# Tuning an antibody Fv against ribosomal protein L30

The starting design is an antibody Fv modelled against 50S ribosomal protein L30 from Gemmatimonadota.

Target sequence: MARVRITQTRSTSGHAGVMRRTLLALGLRGREQTVEHEDTPQLRGMLHRVAHLVEVRAANGASPGTREGTGRSARQGSGGE

Starting design: VH: QVQLKQSDAELVKPGASVKISCKASGYMFTFFRLHWVKQKPEQGLDWIGYILVYIDLTKYNEKFKDKVTLTADKSSSTASMHLNSLTSEDSAVYFCKRDSTDDWYWGQGTTLTVSS VL: DILMTQSHKFMSTSVGDRVSITCKASQDVEDYLAWYQQKPGRSPKVLIYSASTRHTGVPDRFTGSGSGTDFTLTISNVQSEDLTDYFCQQYNSEHSTFGVGTKLELK

Predicted complex (target, then binder):
Amino acid sequence: MARVRITQTRSTSGHAGVMRRTLLALGLRGREQTVEHEDTPQLRGMLHRVAHLVEVRAANGASPGTREGTGRSARQGSGGE
Amino acid sequence: QVQLKQSDAELVKPGASVKISCKASGYMFTFFRLHWVKQKPEQGLDWIGYILVYIDLTKYNEKFKDKVTLTADKSSSTASMHLNSLTSEDSAVYFCKRDSTDDWYWGQGTTLTVSS
Amino acid sequence: DILMTQSHKFMSTSVGDRVSITCKASQDVEDYLAWYQQKPGRSPKVLIYSASTRHTGVPDRFTGSGSGTDFTLTISNVQSEDLTDYFCQQYNSEHSTFGVGTKLELK
Repeated sequence: MARVRITQTRSTSGHAGVMRRTLLALGLRGREQTVEHEDTPQLRGMLHRVAHLVEVRAANGASPGTREGTGRSARQGSGGE
Repeated sequence: QVQLKQSDAELVKPGASVKISCKASGYMFTFFRLHWVKQKPEQGLDWIGYILVYIDLTKYNEKFKDKVTLTADKSSSTASMHLNSLTSEDSAVYFCKRDSTDDWYWGQGTTLTVSS
Repeated sequence: DILMTQSHKFMSTSVGDRVSITCKASQDVEDYLAWYQQKPGRSPKVLIYSASTRHTGVPDRFTGSGSGTDFTLTISNVQSEDLTDYFCQQYNSEHSTFGVGTKLELK
């Protein structure tokens, strides 16, 4: 079963209570926290409610599995060409 | 490396429809929101909406919901923006962009000119 | 919609000067604020995100500050290549909004 990492990227301040409860059900209690889940239809349904508050990444190709794993990688900058 | 390559400039007549595409490479296309932004000269930028393929989600700025349809083709990692019933007010440069907490990439832009 | 206001459409400066460009949000956006540079005919280039975090490869002379509703991009030791457009973006809300921009010109 494929697994994904879900990082909360925005606080729940100013957002509907159902969004906060959905994040708590995912195991997310604050900005920059990361949890790992199996990729299931139920997970995807929960993510619909909180899509703009989280980022999702594949667990088996991610940076080292810490909550600090949201740091910048060595990528090309903007401004292509 | 991350790249967003947009389709070429378009010159179209009022009333027509157009598709502007954005081909992504260098990242997991399905996991990141891909946004579309409209830029008119002297008027700044307007957020149009985003598509998030992983959960089959599209979101629209209310201003554009009757003008724009966002789609994506996972197999080609290509997002598309369809604009209908074109008028001169739709003439602008359109950008796709990926957002992430630590990385910010924009396509090169596609100029749309609606002229009779 | 969260209105992003940049009070000056144009600002005049000289190479070597220090200039500050301001952006005000109509409501609290915490630190979900980005600054962009855009040269004519080019796509926007992110300079600062999270209000004060410099994007990779951006020179130290670009500094972002502020939180909540009042934000500032400061350019120290202005270079000739810096004489272009700058705008802010709030991304706190799902409906992201942008300032109209400030053009930095040679005095």

All structures here are computed rather than measured, as is each verdict on whether binding rises, falls or holds. Numbering is sequential along each chain, and antibody residues are marked VH or VL.

CDR-H2 lies against a helical patch of the target formed by Arg44, Leu47 and His48. CDR-H1 and CDR-H3 cover the target's strand from Val54 to Ala58, with VH Asp102 forming a salt bridge to its Arg57. CDR-L1 meets the target's loop residues Arg10, Ser11 and Arg31, while CDR-L3 reaches its Arg10 and His52. Each trial mutates the best design so far, called the template.

## Trial 1: VH Trp104→Asp and VL Tyr32→Asn

If VH Trp104→Asp and VL Tyr32→Asn are tested together, they should come out far behind the template. VL Tyr32 lies against target Arg10 and Arg31, hydrogen bonding to Arg31 and the Ser11 backbone, whereas VH Trp104 has no consistent target contact. The variant cannot be placed reliably, so its contacts are unknown and neither mutation can be singled out.

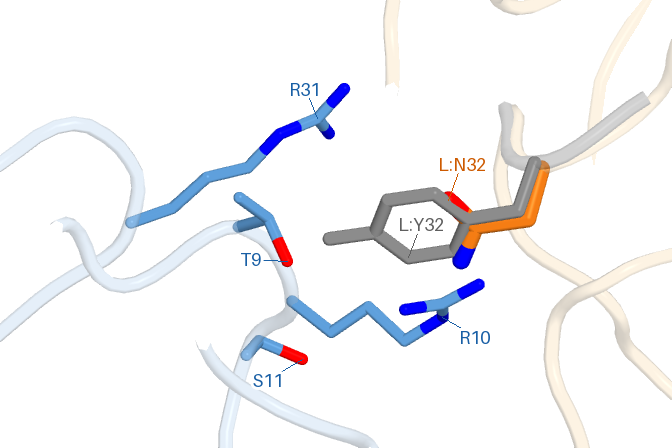
VL Tyr32→Asn overlaid on the earlier pose, with the old side chain gray, the new one orange and target Thr9, Arg10, Ser11 and Arg31 blue. Throughout, dashed lines are the polar contacts of just the one model drawn; the text counts only contacts that most of the models share.

## Trial 2: VH Ile55→Val

What VH Ile55→Val produces is tighter predicted binding, and the variant becomes the template. Valine, one carbon smaller, still rests on target Arg44, Leu47 and His48, though the pose shifts and a backbone hydrogen bond to His48 disappears. The shorter branch may let CDR-H2 settle more comfortably against the helix.

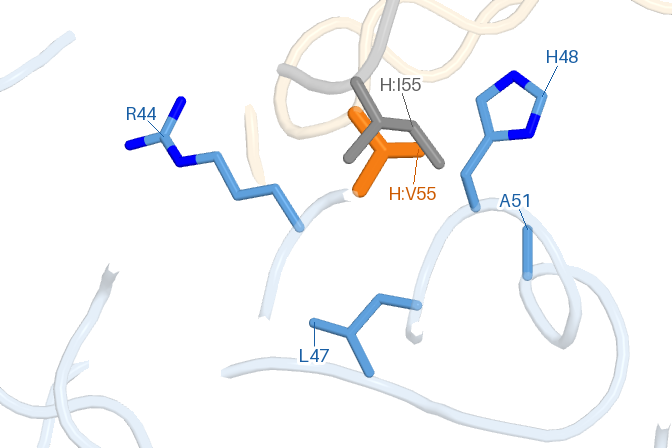
VH Ile55→Val beside target Arg44, Leu47, His48 and Ala51.

## Trial 3: VH Leu52→Trp

For VH Leu52→Trp, the prediction is favorable, and the mutation is carried forward. Leucine only grazes target Ala51, while tryptophan packs against Ala51, Val54 and Val56. The broad indole probably covers hydrophobic surface that leucine cannot reach. The gain comes even though the pose moves and VH Asp99 loses a salt bridge to target Arg10.

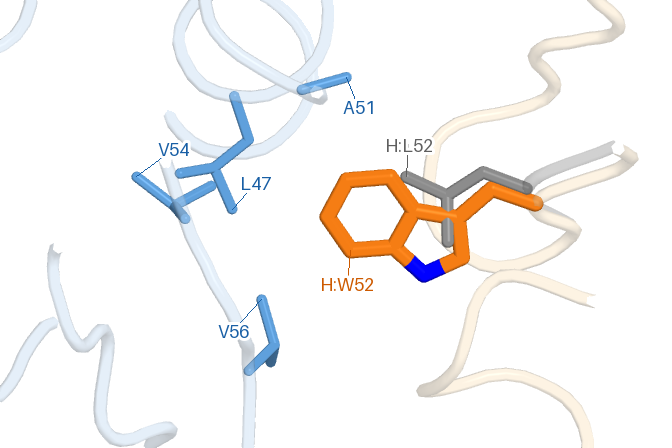
VH Leu52→Trp with target Leu47, Ala51, Val54 and Val56.

## Trial 4: VH Tyr54→Phe and VH Val55→Asn

With VH Tyr54→Phe and VH Val55→Asn evaluated together, the computed call is strongly unfavorable. In the template, VH Tyr54 hydrogen bonds to target Asp39 and nestles against Arg44, Leu47 and Val56, with VH Val55 on the helix alongside. No dependable pose emerges for the variant. Removing the hydroxyl could hurt, as could putting a polar amide near target Leu47, but the pair does not separate these effects.

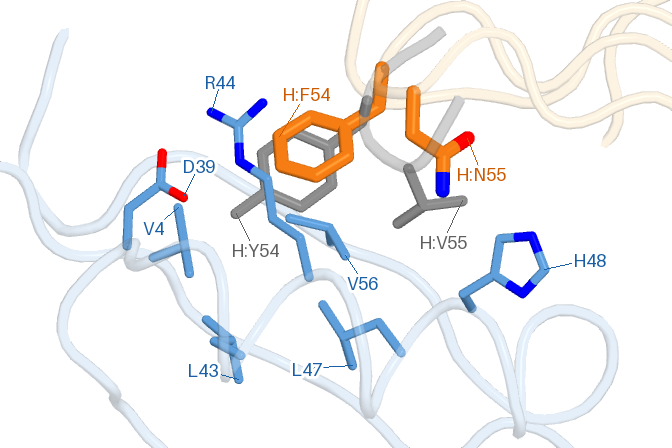
VH Tyr54→Phe and VH Val55→Asn overlaid on the earlier pose, near target Asp39, Arg44, Leu47, His48 and Val56.

## Trial 5: VH Ser100→Ala and VL Ser96→Trp

A variant with VH Ser100→Ala and VL Ser96→Trp is expected to come out ahead, so both join the template. VH residue 100 brushes target Glu55 and Arg57 before and after, and VL residue 96 has no stable target contact in either form. Elsewhere, VL Tyr32 gains a hydrogen bond to the target's Thr9 backbone, while VL Asn92 and VL Glu94 lose backbone bonds to its His52. The benefit seems indirect and cannot be assigned to either mutation.

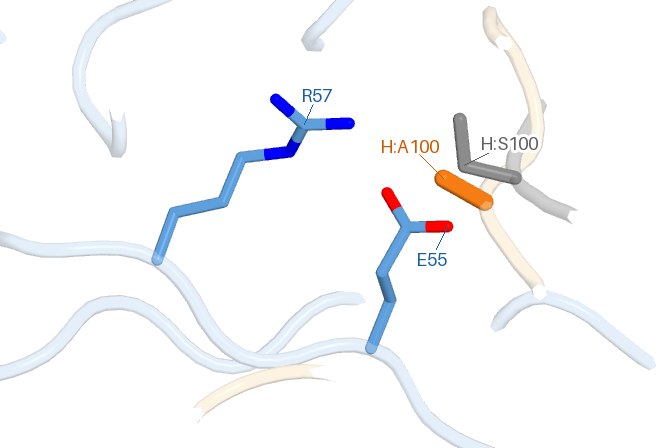
VH Ser100→Ala near target Glu55 and Arg57, with the old binder overlaid on the new pose.

## Trial 6: VH Tyr27→Ile

What VH Tyr27→Ile gives is weaker predicted binding, so it is dropped. Neither side chain holds a contact with the target, yet the pose changes and VH Phe32 comes off target Arg57. The tyrosine may help maintain the shape of CDR-H1.

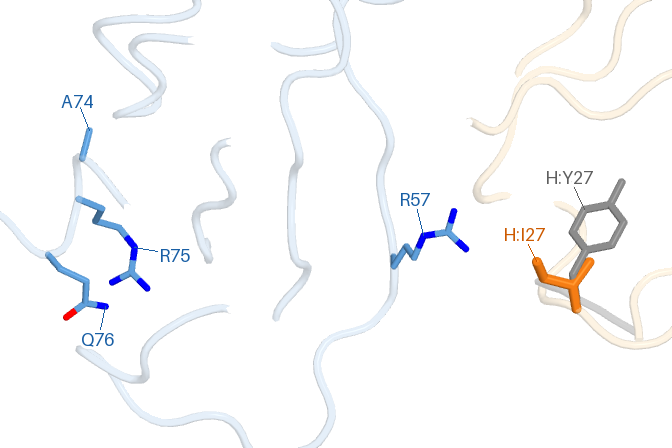
VH Tyr27→Ile with target Arg57, Ala74, Arg75 and Gln76.

## Trial 7: VH Arg33→Tyr and VL Asp31→Leu

For VH Arg33→Tyr with VL Asp31→Leu, the forecast is unfavorable, and the template stands. VH Arg33 hydrogen bonds to the target backbone at Ala51 and Val54; tyrosine bonds at His52 and Val54 and leans on His52. The VL leucine gives up aspartate's salt bridge to target Arg31. In the shifted pose, VH Trp52 gains target Leu47, but VL Tyr32 stops packing against Arg31. A looser hold on that arginine is plausible, although either mutation could be responsible.

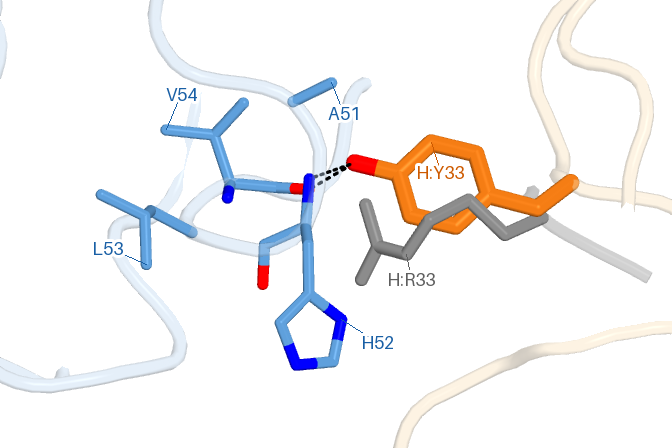
VH Arg33→Tyr beside target Ala51, His52, Leu53 and Val54.

## Trial 8: VL Glu30→Leu

When VL Glu30→Leu is assessed for binding, the computed call is neutral, and glutamate stays. It offers a hydrogen bond to target Ser11 and a salt bridge to Arg31, whereas leucine merely skims Ser11 and Ser13. VL Tyr32 also loses its bond to target Thr9. These polar contacts may contribute little overall, perhaps because water competes for them.

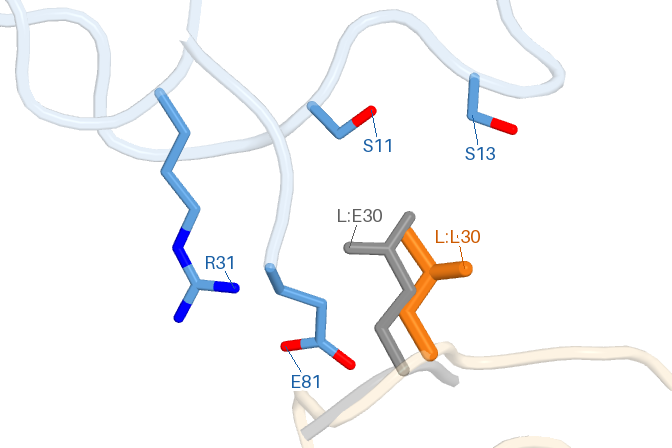
VL Glu30→Leu near target Ser11, Ser13 and Arg31.

## Trial 9: VL Asn92→Ser

If VL Asn92→Ser is tested, it should come out about level with the template, which is retained. The pose moves, but both small polar residues sit at the fringe of target Arg10 and His52, so there seems little to gain or lose.

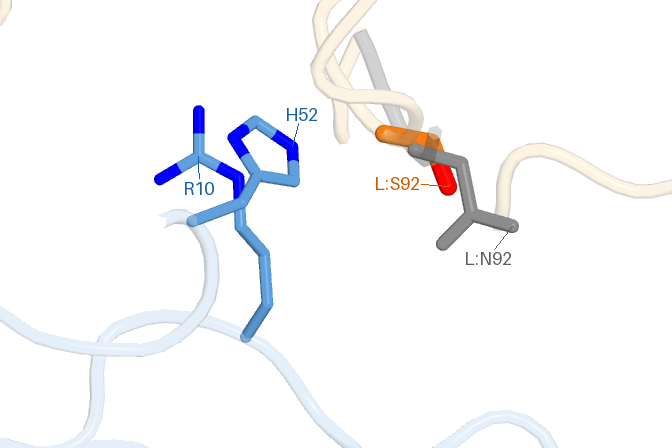
VL Asn92→Ser near target Arg10 and His52.

## Trial 10: VH Thr101→Ser

What VH Thr101→Ser yields is essentially unaltered predicted binding, and it is not adopted. Serine loses threonine's packing against target Thr9 and Glu55 as the pose adjusts, but preserves the side-chain and backbone hydrogen bonds to Glu55. That suggests the hydrogen bonding matters more than the methyl group.

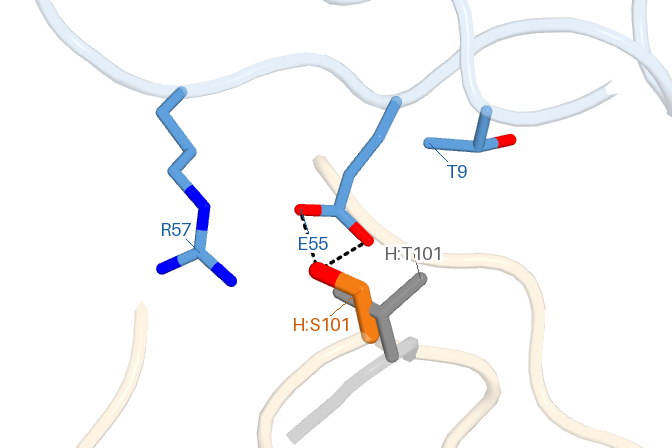
VH Thr101→Ser with target Thr9, Glu55 and Arg57.

## Trial 11: VH Asp99→Ser and VL Tyr32→Asn

For VH Asp99→Ser plus VL Tyr32→Asn, the prediction is unfavorable, and neither is kept. VH residue 99 loses only glancing contact with target Arg10 and Glu55. VL residue 32 goes from engaging target Thr9, Arg10 and Arg31 to scarcely reaching Arg31. The pose also shifts, taking VH Val55 off target Arg44. As in trial 1, the missing tyrosine is a natural suspect, but it is not mutated alone.

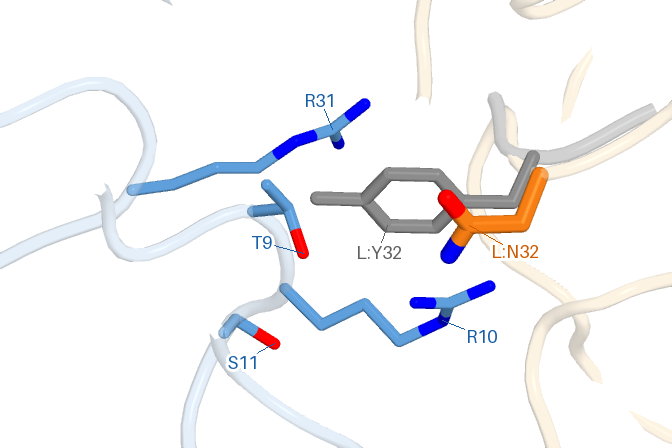
VL Tyr32→Asn beside target Thr9, Arg10, Ser11 and Arg31.

## Trial 12: VH Ala100→Asn

On evaluating VH Ala100→Asn, the computed call is unfavorable, so alanine remains. Alanine lightly touches target Glu55 and Arg57, asparagine only Glu55. The Fv repositions, restoring the VL Asn92 and VL Glu94 backbone bonds to target His52 but separating VH Phe32 from target Arg57. A larger polar side chain may fit this part of CDR-H3 less well.

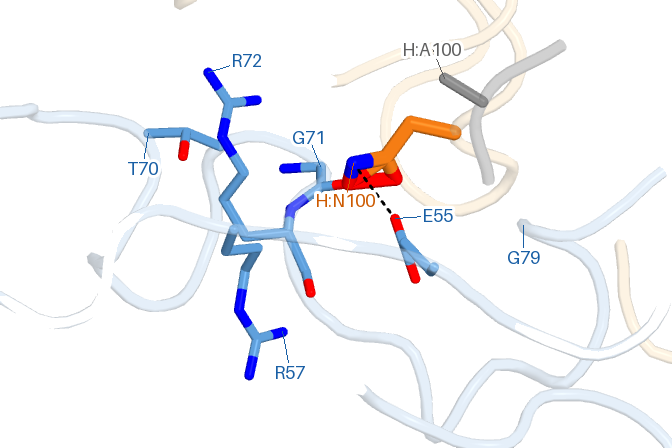
VH Ala100→Asn with target residues including Glu55, Arg57 and Arg72.

## Trial 13: VH Arg98→Val and VL Glu94→Leu

Tested together, VH Arg98→Val and VL Glu94→Leu should fall behind the template, so both are set aside. Valine removes a positive charge near target Arg57, which ought to relieve repulsion, and leucine rests on target His52 as glutamate does. The pose shifts, but the contacts do not explain the loss.

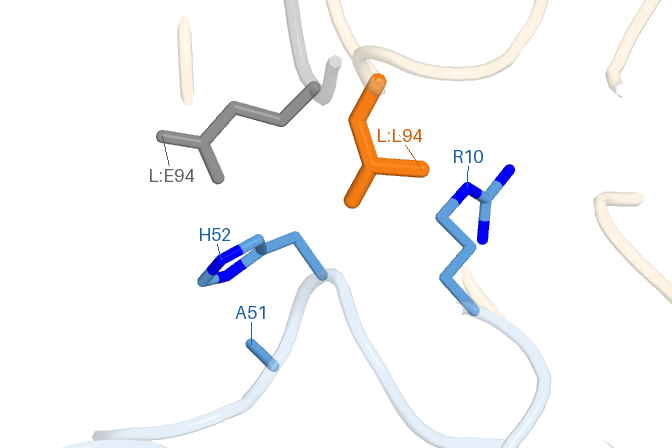
VL Glu94→Leu near target Arg10, Ala51 and His52.

## Trial 14: VH Tyr27→Arg

What VH Tyr27→Arg produces is weaker modelled binding, and tyrosine stays. Neither residue steadily engages the target. In the altered pose, VH Asp99 approaches the like-charged target Glu55, and VL Tyr32 loses its bond to target Thr9. With isoleucine also unfavorable here, a structural role for the ring looks plausible.

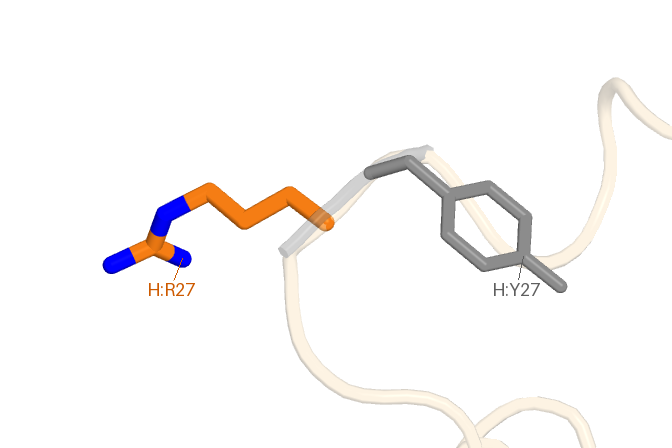
VH Tyr27→Arg with the old binder overlaid on the new pose and no target residue close enough to draw.

## Trial 15: VH Leu57→Pro

For VH Leu57→Pro, the prediction is strongly unfavorable, and the template is unchanged. Both residues sit against target His48, so the contacts do not account for the drop. Proline restricts the backbone and lacks an amide hydrogen, which could strain CDR-H2.

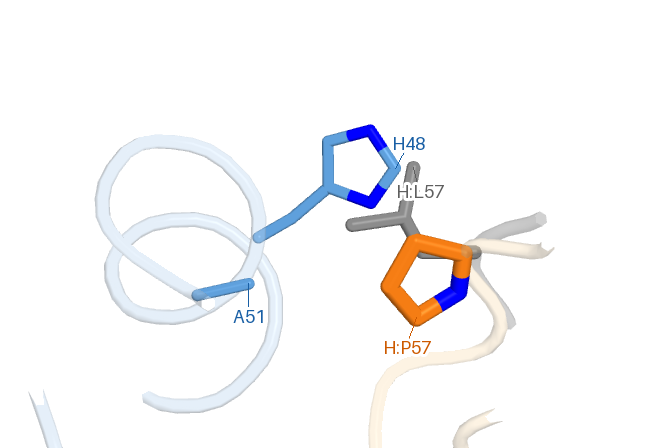
VH Leu57→Pro beside target His48 and Ala51.

## Trial 16: VH Phe32→Ile and VH Asp99→Arg

With VH Phe32→Ile and VH Asp99→Arg assessed as a pair, the computed call is strongly unfavorable, and both are discarded. Isoleucine loses the ring's packing against target Glu55 and Arg57. The new arginine forms a salt bridge to Glu55, as does VH Arg33, but the pose changes: VH Thr101 loses its backbone bond to Glu55, and VH Val55 leaves target Arg44. The added charge pairing apparently cannot make up for the disturbed fit.

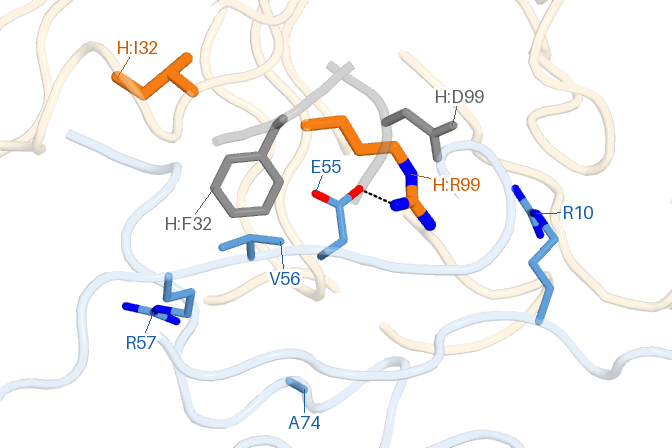
VH Phe32→Ile and VH Asp99→Arg with target Arg10, Glu55, Val56 and Arg57.

## Trial 17: VH Phe32→Pro and VL Asp31→His

If VH Phe32→Pro and VL Asp31→His are tested, they should trail the template, which stays in place. Proline lets go of target Glu55 and Arg57, and histidine reduces the salt bridge with target Arg31 to a faint touch. As the pose moves, contacts from VH Thr101, VL Glu30 and VL Tyr32 to the target's loops also disappear. Both mutations remove interactions, so both may contribute.

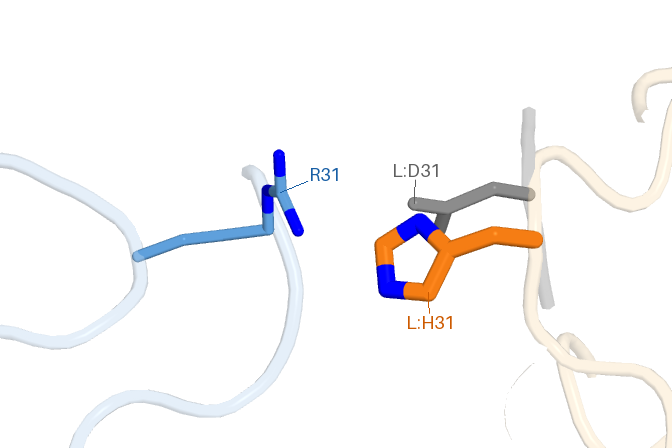
VL Asp31→His beside target Arg31.

## Trial 18: VH Phe31→Tyr

What VH Phe31→Tyr gives is about the same predicted binding, so phenylalanine is kept. Despite a change in pose, either ring covers target Val4, Val56, Arg57 and Ala58. The aromatic surface seems to do the work, with no evident benefit from the hydroxyl.

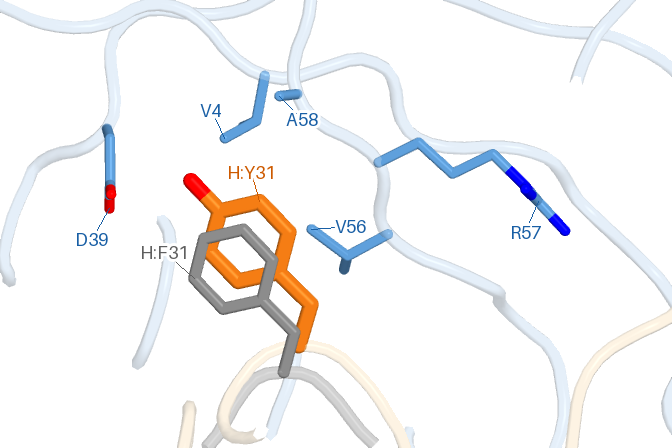
VH Phe31→Tyr with target Val4, Asp39, Val56, Arg57 and Ala58.

## The final design and what this target wants

The best design is the template from trial 5, carrying VH Leu52→Trp, VH Ile55→Val, VH Ser100→Ala and VL Ser96→Trp. It is predicted to bind far better than the start, and its interface is modelled with confidence.

Final design: VH: QVQLKQSDAELVKPGASVKISCKASGYMFTFFRLHWVKQKPEQGLDWIGYIWVYVDLTKYNEKFKDKVTLTADKSSSTASMHLNSLTSEDSAVYFCKRDATDDWYWGQGTTLTVSS VL: DILMTQSHKFMSTSVGDRVSITCKASQDVEDYLAWYQQKPGRSPKVLIYSASTRHTGVPDRFTGSGSGTDFTLTISNVQSEDLTDYFCQQYNSEHWTFGVGTKLELK

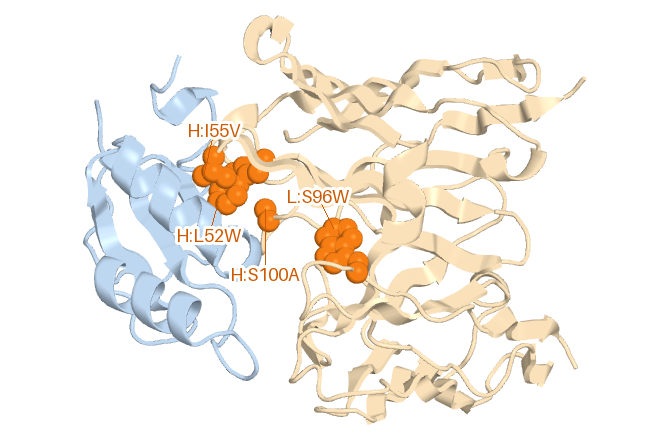
The final complex, with the target pale blue, the binder pale orange and side chains that differ from the start as orange spheres.

The predictions favor close hydrophobic coverage of the target's helix and neighboring strand. That means tryptophan at VH 52 over target Ala51 and Val56, compact valine at VH 55, and either phenylalanine or tyrosine at VH 31. VH Tyr54 and VH Phe32 also look worth keeping, though their evidence comes from paired mutations.

Around that core, the models favor a small hydroxyl side chain at VH 101 for target Glu55. Paired trials also support VH Arg33 against the target backbone, and VL Asp31 and VL Tyr32 at its arginine-bearing loops. VH Asp102 pairs with target Arg57 but is untested. VL 30 and VL 92 tolerate the substitutions tried, while VH Ala100 and VL Trp96 are favored as a pair.

The predictions argue against proline at VH 57, asparagine at VH 100, and replacing VH Tyr27 just because it lacks target contacts. They also discourage trading established packing and backbone hydrogen bonds for new salt bridges.